# Fitting a nanobody to an amidase-like domain

A protein surface that mixes rings and aliphatic groups with charged side chains poses a double problem: a binder must cover the oily parts while leaving the polar ones either paired or in water. The site here, built from loops, strands and a helix, belongs to an N-acetylmuramoyl-L-alanine amidase-like domain-containing protein from Gammaproteobacteria.

Target sequence: MSGNIGANPISPYTITVNKQLNQKNKKQEYVKGLGIISRRISYIPASAIDKEVINKLQTGDYVGIYSTKRGLDVSHVGIIIKDHNNIWFRNASSLAKNRKVVDSPFIRYMATKPGIVVLRDKTDQYP

Starting nanobody: ELQLVESGGGLVQAGGSLTVSCAASGRPVSDLLLGWSRQAPGKERELVAVINNRGTTNYADTVKGRFTISRDNAKNTLYLQMNSLKPEDTAMYYCIARDPWAVSPDYWGQGTQVTVSG

Folding the sequences together gives this model.
């Protein structure tokens, strides 16, 4: 089954993985009774987030943080905000200090993350 | 101009190890986004490993724990150490590079064949 999460191929430096969505471990599901769904997703690893990737991102793009967990595609989602020469990642933070929506400098935020999945409506063509 | 030449491919038994190399000229490897891509017969190319100009690495899940990407800045050479090889690792292995700070083409070497038997 091909991947149906809308990872947009902004970069040829992408890794495709098979996920077992909803599988928490060998014995448990995250949502009991929902079943496990095999899915292929593609993500841009953090080491490959470069100027070409940044140039192709647009304000309003949803970006998921790739999860290394087999049962999850992404750990959380945020929105790209570009102004002048800056790019920000806007997300709801669950950290005790930041219990609110925050804007983080994108490059710095992503330096500690596994990678990104760019989510765009398939009916929107590339610019 | 950047040129990439792979070497070190060959025939190896399953469970064995092999290192492939990519000699770069024209640009320092320390400035580049570098990677290894592979293509088995009848299959699409897939990224295997990547290392950026800061030394951060990422691997495809199918090779994580078995393969290690590295570079030697003094020799201007990129390496892929492949351990615990499996028949499904059989492929043509390509060195790839891009300047992460410019809009530039992706550079590809000619490839080196790795064949895992048994």
């Amino acid at each position: 089954m091909s991947g149906n999460i809308g990872a947009n191929p902004i970069s040829p430096y992408t890794i495709t993985v098979n996920k077992q969505l909803n599988q928490k471990n060998k014995k448990q599901e995250y949502v009991k009774g929902l079943g496990i769904i095999s899915r292929r997703i593609s993500y841009i690893p953090a080491s490959a987030i470069d100027k070409e990737v940044i140039n192709k991102l647009q304000t309003g793009d949803y970006v998921g943080i790739y999860s290394t967990k087999r049962g999850l595609d992404v750990s959380h989602v945020g929105i790209i905000i570009k102004d002048h020469n800056n790019i920000w990642f806007r997300n709801a933070s669950s950290l005790a200090k930041n219990r609110k929506v925050v804007d983080s400098p994108f490059i710095r935020y992503m330096a500690t993350k596994p990678g990104i999945v760019v989510l765009r409506d398939k009916t929107d063509q590339y610019p | 101009e950047l040129q990439l030449v792979e070497s070190g491919g060959g025939l190896v038994q399953a469970g064995g190890s092999l290192t492939v190399s990519c000699a770069a000229s024209g640009r320092p490897v320390s400035d580049l986004l570098l990677g290894w891509s592979r293509q088995a017969p009848g299959k699409e190319r897939e990224l295997v490993a990547v290392i950026n100009n800061r030394g951060t690495t990422n691997y495809a899940d199918t090779v994580k724990g078995r393969f290690t990407i590295s570079r030697d800045n003094a020799k201007n050479t990129l390496y892929l150490q492949m351990n615990s090889l499996k028949p499904e690792d059989t492929a043509m292995y390509y060195c790839i590079a891009r300047d992460p700070w410019a809009v530039s083409p992706d550079y590809w070497g000619q490839g080196t064949q790795v064949t895992v038997s048994g």

Every structure and outcome here comes from a computer prediction, and none from a laboratory measurement. Each variant is built on the current lead and compared with it. Residues are numbered sequentially along each chain, without an antibody numbering scheme.

## N52G and R98Q

These replacements remove a CDR2 side chain and a CDR3 charge. The starting nanobody cannot be placed reliably on the target, so its contacts are unknown. The variant scores below the start, and its equally uncertain placement offers no explanation.

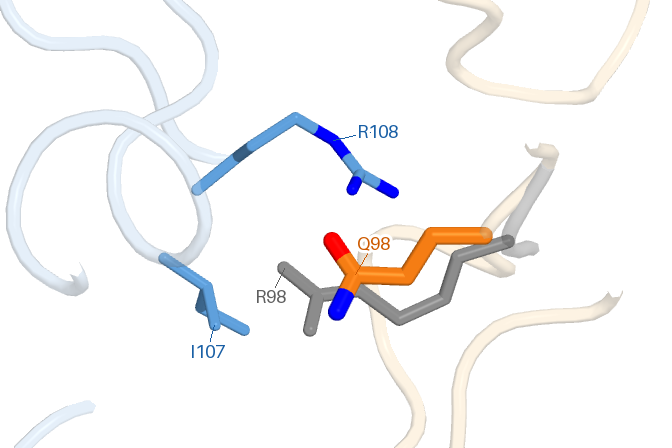
R98Q near target I107 and R108, with the old binder overlaid on the new pose, the old side chain gray, the new one orange and target residues blue. Dashes in these pictures mark polar contacts in a single prediction; some don't hold up in repeat predictions, and the text doesn't count them.

## T56F and I96Y

Aromatic rings replace T56 in CDR2 and I96 in CDR3, neither of which has known partners. The pair is predicted to be harmful. Again, no dependable binding geometry emerges.

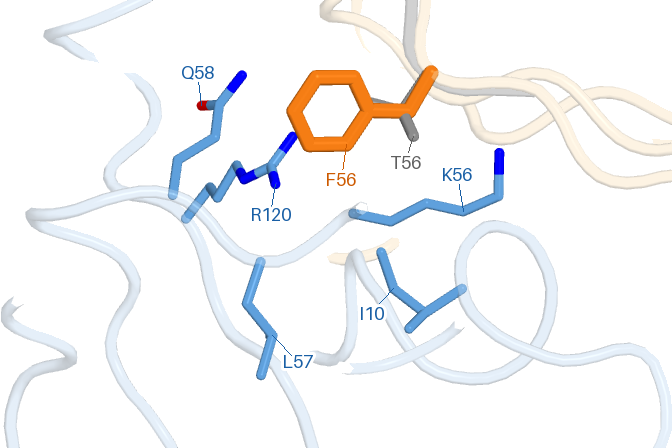
T56F in an overlay with target I10, K56, L57, Q58 and R120.

## V50E and Y59W

In CDR2, still without assigned contacts, a valine becomes acidic and a tyrosine gives way to a larger ring system. This is predicted to impair binding, but the modelled complex is too uncertain to say why.

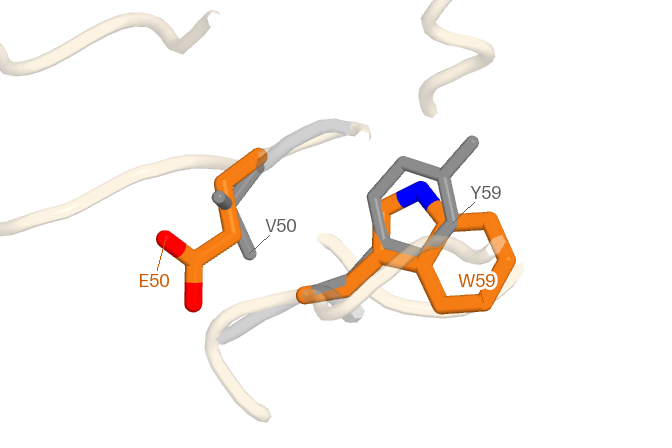
V50E and Y59W in an overlay, with no target residue near enough to draw.

## N52T, Y59K and I96L

Two CDR2 replacements accompany a change of branching in CDR3, all at positions whose partners are unresolved. The variant scores below the start and also lacks a reliable placement. The start remains the current lead.

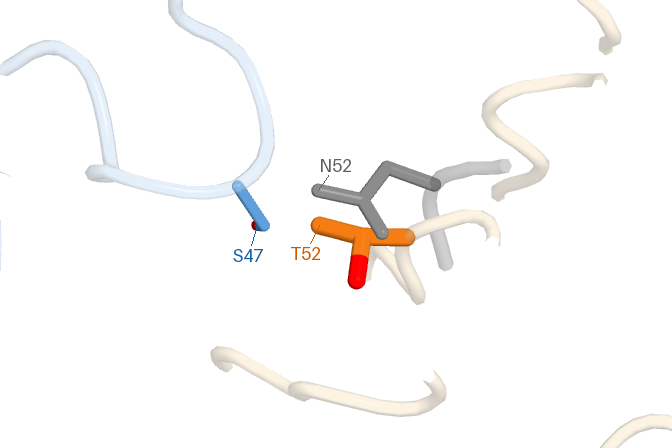
N52T beside target S47.

## W101L and D106L

Leucines replace a bulky tryptophan and a charged aspartate in CDR3, both with unknown contacts. The pair is predicted to improve binding greatly and becomes the current lead.

The nanobody now has a credible position. Its L106 rests against target P12 and Y13, while L101 only grazes target K51. Those proline and tyrosine rings plausibly favor a neutral neighbor over an aspartate, which is costly to strip of water. Removing the tryptophan may also contribute.

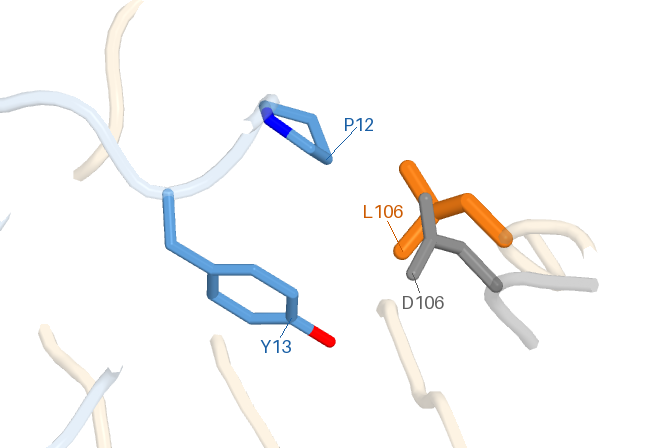
D106L beside target P12 and Y13.

## V50T, P100Q and S104N

In the current lead, V50 lies against target Y13, P100 makes a backbone-to-backbone hydrogen bond with target K51, and S104 brushes target E52. Replacing all three is predicted to be severely damaging.

The variant has no trustworthy placement. Losing proline may loosen CDR3, and threonine may be too polar beside Y13, but these effects cannot be separated.

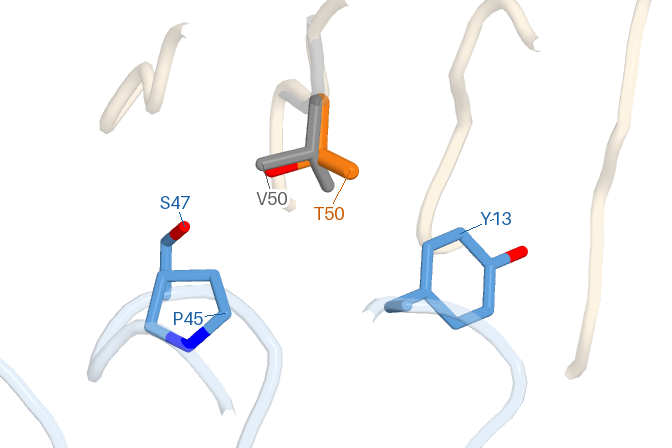
V50T overlaid on the earlier pose, with target Y13, P45 and S47.

## I96L and P100R

Binder I96 sits against target Y13, and P100 supplies the main-chain bond to target K51. This variant scores below the current lead.

L96 keeps the Y13 contact, whereas R100 loses the hydrogen bond and only skims target S47, I49, D50 and K51. Proline's ring may hold the backbone in a shape suited to that bond, which a flexible arginine would do less well.

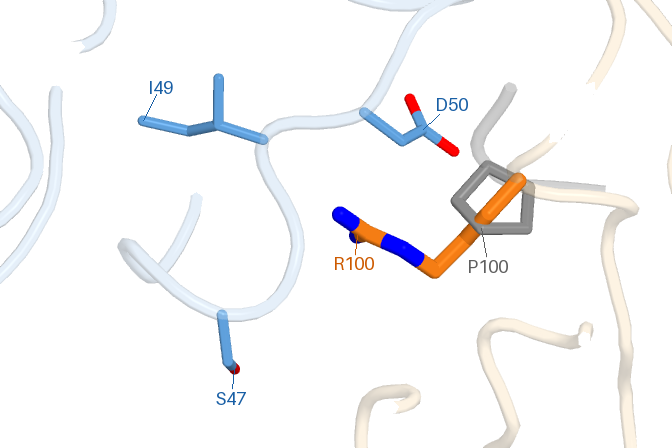
P100R near target S47, I49 and D50.

## T57S, I96N and L106Y

T57 in CDR2 lightly touches target S47, while I96 meets target Y13 and L106 covers both P12 and Y13. The combination is predicted to be harmful.

The new residues keep those partners. N96 even adds a hydrogen bond to Y13, and binder R98 gains a salt bridge with target E52, but binder V50 loses its packing against Y13. The added polar contacts may not repay the cost of disturbing a nonpolar cluster.

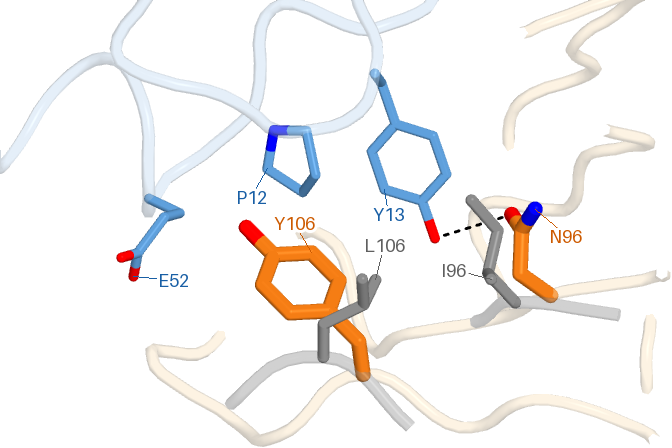
L106Y and I96N with target P12, Y13 and E52.

## Y59N and L106V

Binder Y59 makes only glancing contact with target I15, while L106 lies on P12 and Y13. The smaller replacements are predicted to be tolerated, scoring about level with the current lead, which stays.

V106 still covers both rings, and N59 grazes target I15 and Y43. Elsewhere, binder L47 gains packing with target I15, binder I96 reaches P12, and binder D61 hydrogen-bonds to target Y66. These additions bring no net gain, but position 106 appears to accept a shorter side chain.

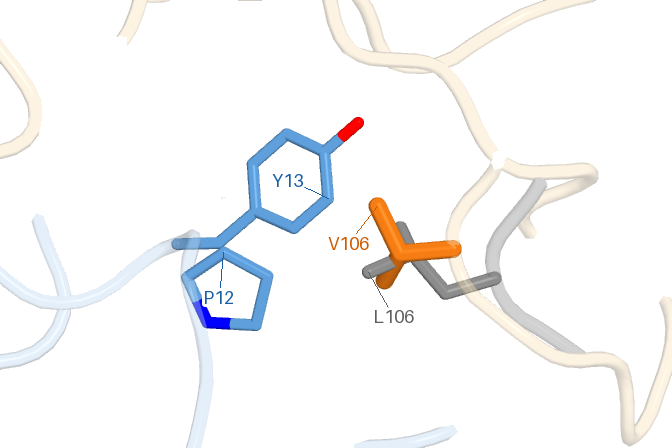
L106V beside target P12 and Y13.

## N52Q, I96L and R98G

Binder N52 rests on target S47 and hydrogen-bonds to its backbone, and I96 contacts target Y13. Binder R98 lies along target Y13 and E52, with a backbone hydrogen bond to Y13 and a salt bridge to D50. The variant scores far below the current lead.

Its position on the target becomes uncertain. Glycine removes arginine's charge and packing surface, a likely cost, although the longer glutamine may also fit poorly at S47.

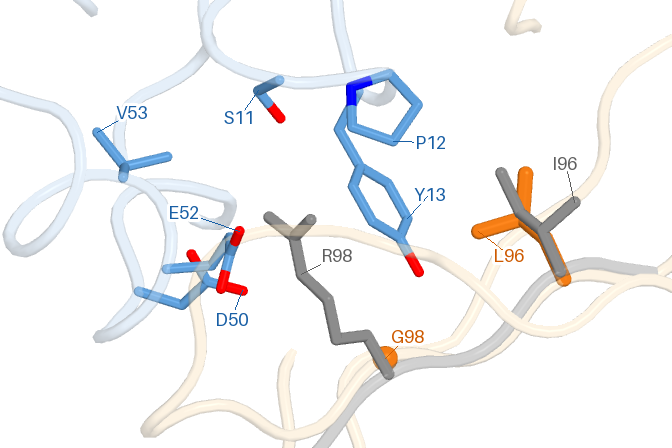
R98G and I96L overlaid on the earlier pose, with target S11, P12, Y13, D50, E52 and V53.

## I96L and V103T

Within CDR3, I96 leans on target Y13 and V103 on target N55. These size-preserving replacements are predicted to be advantageous, and both enter the current lead.

L96 stays against Y13, while T103 hydrogen-bonds to N55. Either the new bond or a better-fitting leucine could explain the gain. I96L also appears in lower-scoring variants, so its companions evidently matter.

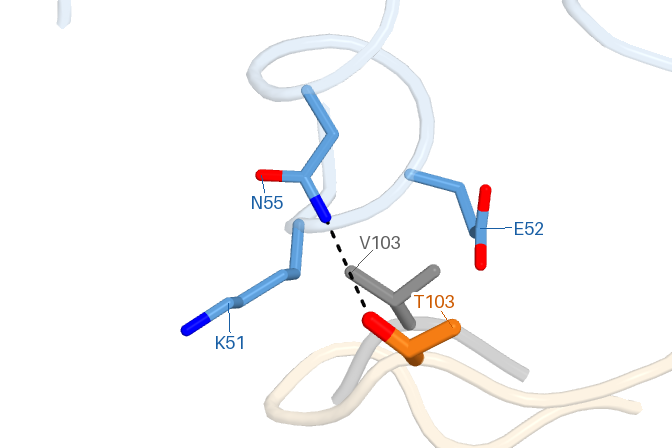
V103T with target K51, E52 and N55.

## L96A and A102T

Binder L96 packs against target Y13, while A102 sits at the fringe of target K51 and E52. The pair is predicted to impair binding sharply.

A96 still touches Y13 and makes a backbone hydrogen bond to it, and T102 remains peripheral. However, binder R98 loses its packing and backbone bond with Y13, and T103 loses its bond to target N55. Shrinking one side chain while enlarging another may shift the whole loop.

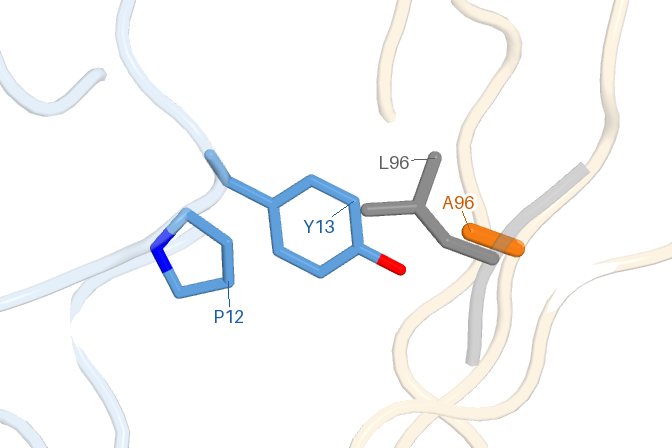
L96A beside target P12 and Y13.

## A102T and T103G

Binder A102 just reaches target K51 and E52, and its neighbor T103 hydrogen-bonds to target N55. This combination is predicted to be very harmful.

No reliable complex results. Glycine removes the hydroxyl and adds flexibility, but A102T is also suspect, since both variants carrying it fall steeply.

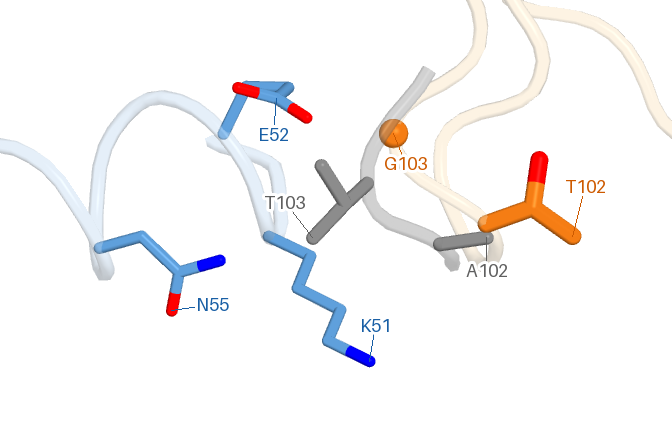
T103G and A102T near target K51, E52 and N55.

## L96Y and S104R

Larger residues replace L96, which contacts target Y13, and S104, which now has a backbone hydrogen bond with target E52. The variant scores far below the current lead.

It cannot be placed with confidence. Crowding at either position is a possible cause, though there are no dependable contacts to confirm it.

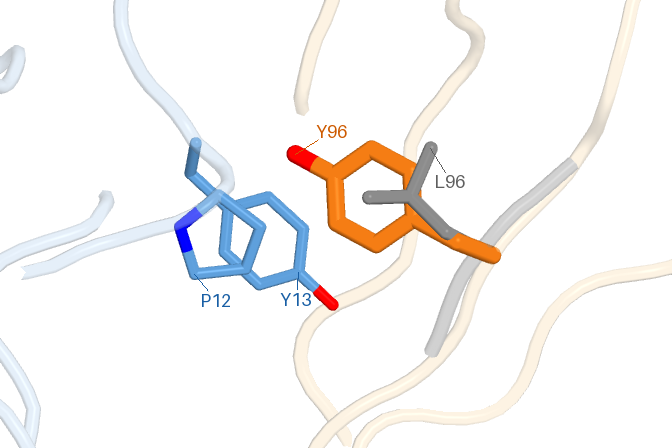
L96Y overlaid on the earlier pose, with target P12 and Y13.

## L34M, T103V and L106T

L34 in CDR1 grazes target Y13, T103 bonds to target N55, and L106 covers target P12 and Y13. Together the replacements are predicted to be helpful, and all are carried forward.

M34 remains marginal, V103 packs against target K51 and N55, and T106 keeps the P12 contact. Binder L96 and framework W108 now also meet P12, perhaps because the smaller threonine leaves room. The hydrogen bond at 103 appears dispensable in this setting.

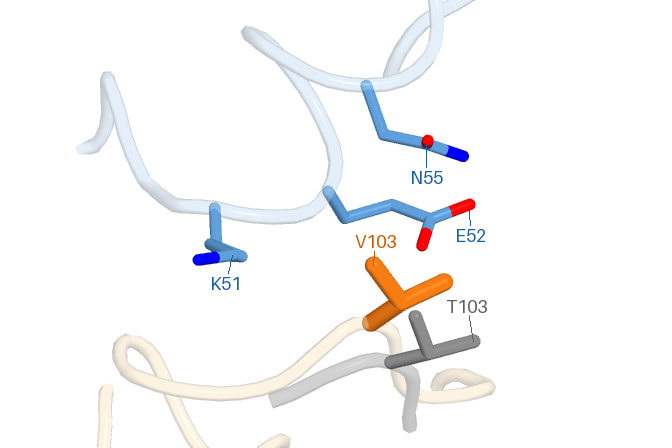
T103V with target K51, E52 and N55.

## The resulting design: L34M, I96L, W101L and D106T

This last variant is the best overall. It scores far above the start, with a moderately confident predicted interface.

Final sequence: ELQLVESGGGLVQAGGSLTVSCAASGRPVSDLLMGWSRQAPGKERELVAVINNRGTTNYADTVKGRFTISRDNAKNTLYLQMNSLKPEDTAMYYCLARDPLAVSPTYWGQGTQVTVSG

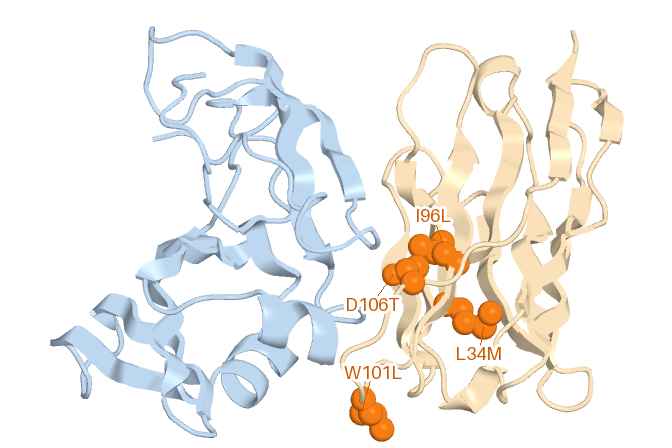
The final complex, with the target pale blue, the binder pale orange and side chains that differ from the start as orange spheres.

## What this target wants from a binder

The predictions favor a largely nonpolar cradle for target P12 and Y13, formed by binder L33, L47, V50, L96 and W108. They prefer a medium aliphatic residue at 96 and an uncharged, modestly sized one at 106, such as leucine, valine or threonine.

Around that core, they favor binder R98 pairing with target D50, N52 and N58 hydrogen-bonding to target S47, and P100 and S104 making backbone bonds to the target helix at K51 and E52. Valine or threonine suits position 103, beside target N55.

They disfavor variants that remove R98 or P100, put alanine, asparagine or tyrosine at 96, make 50 polar, enlarge 102 or 104, or place glycine at 103. Each of these replacements comes with others, so the warnings apply most firmly to the combinations tried.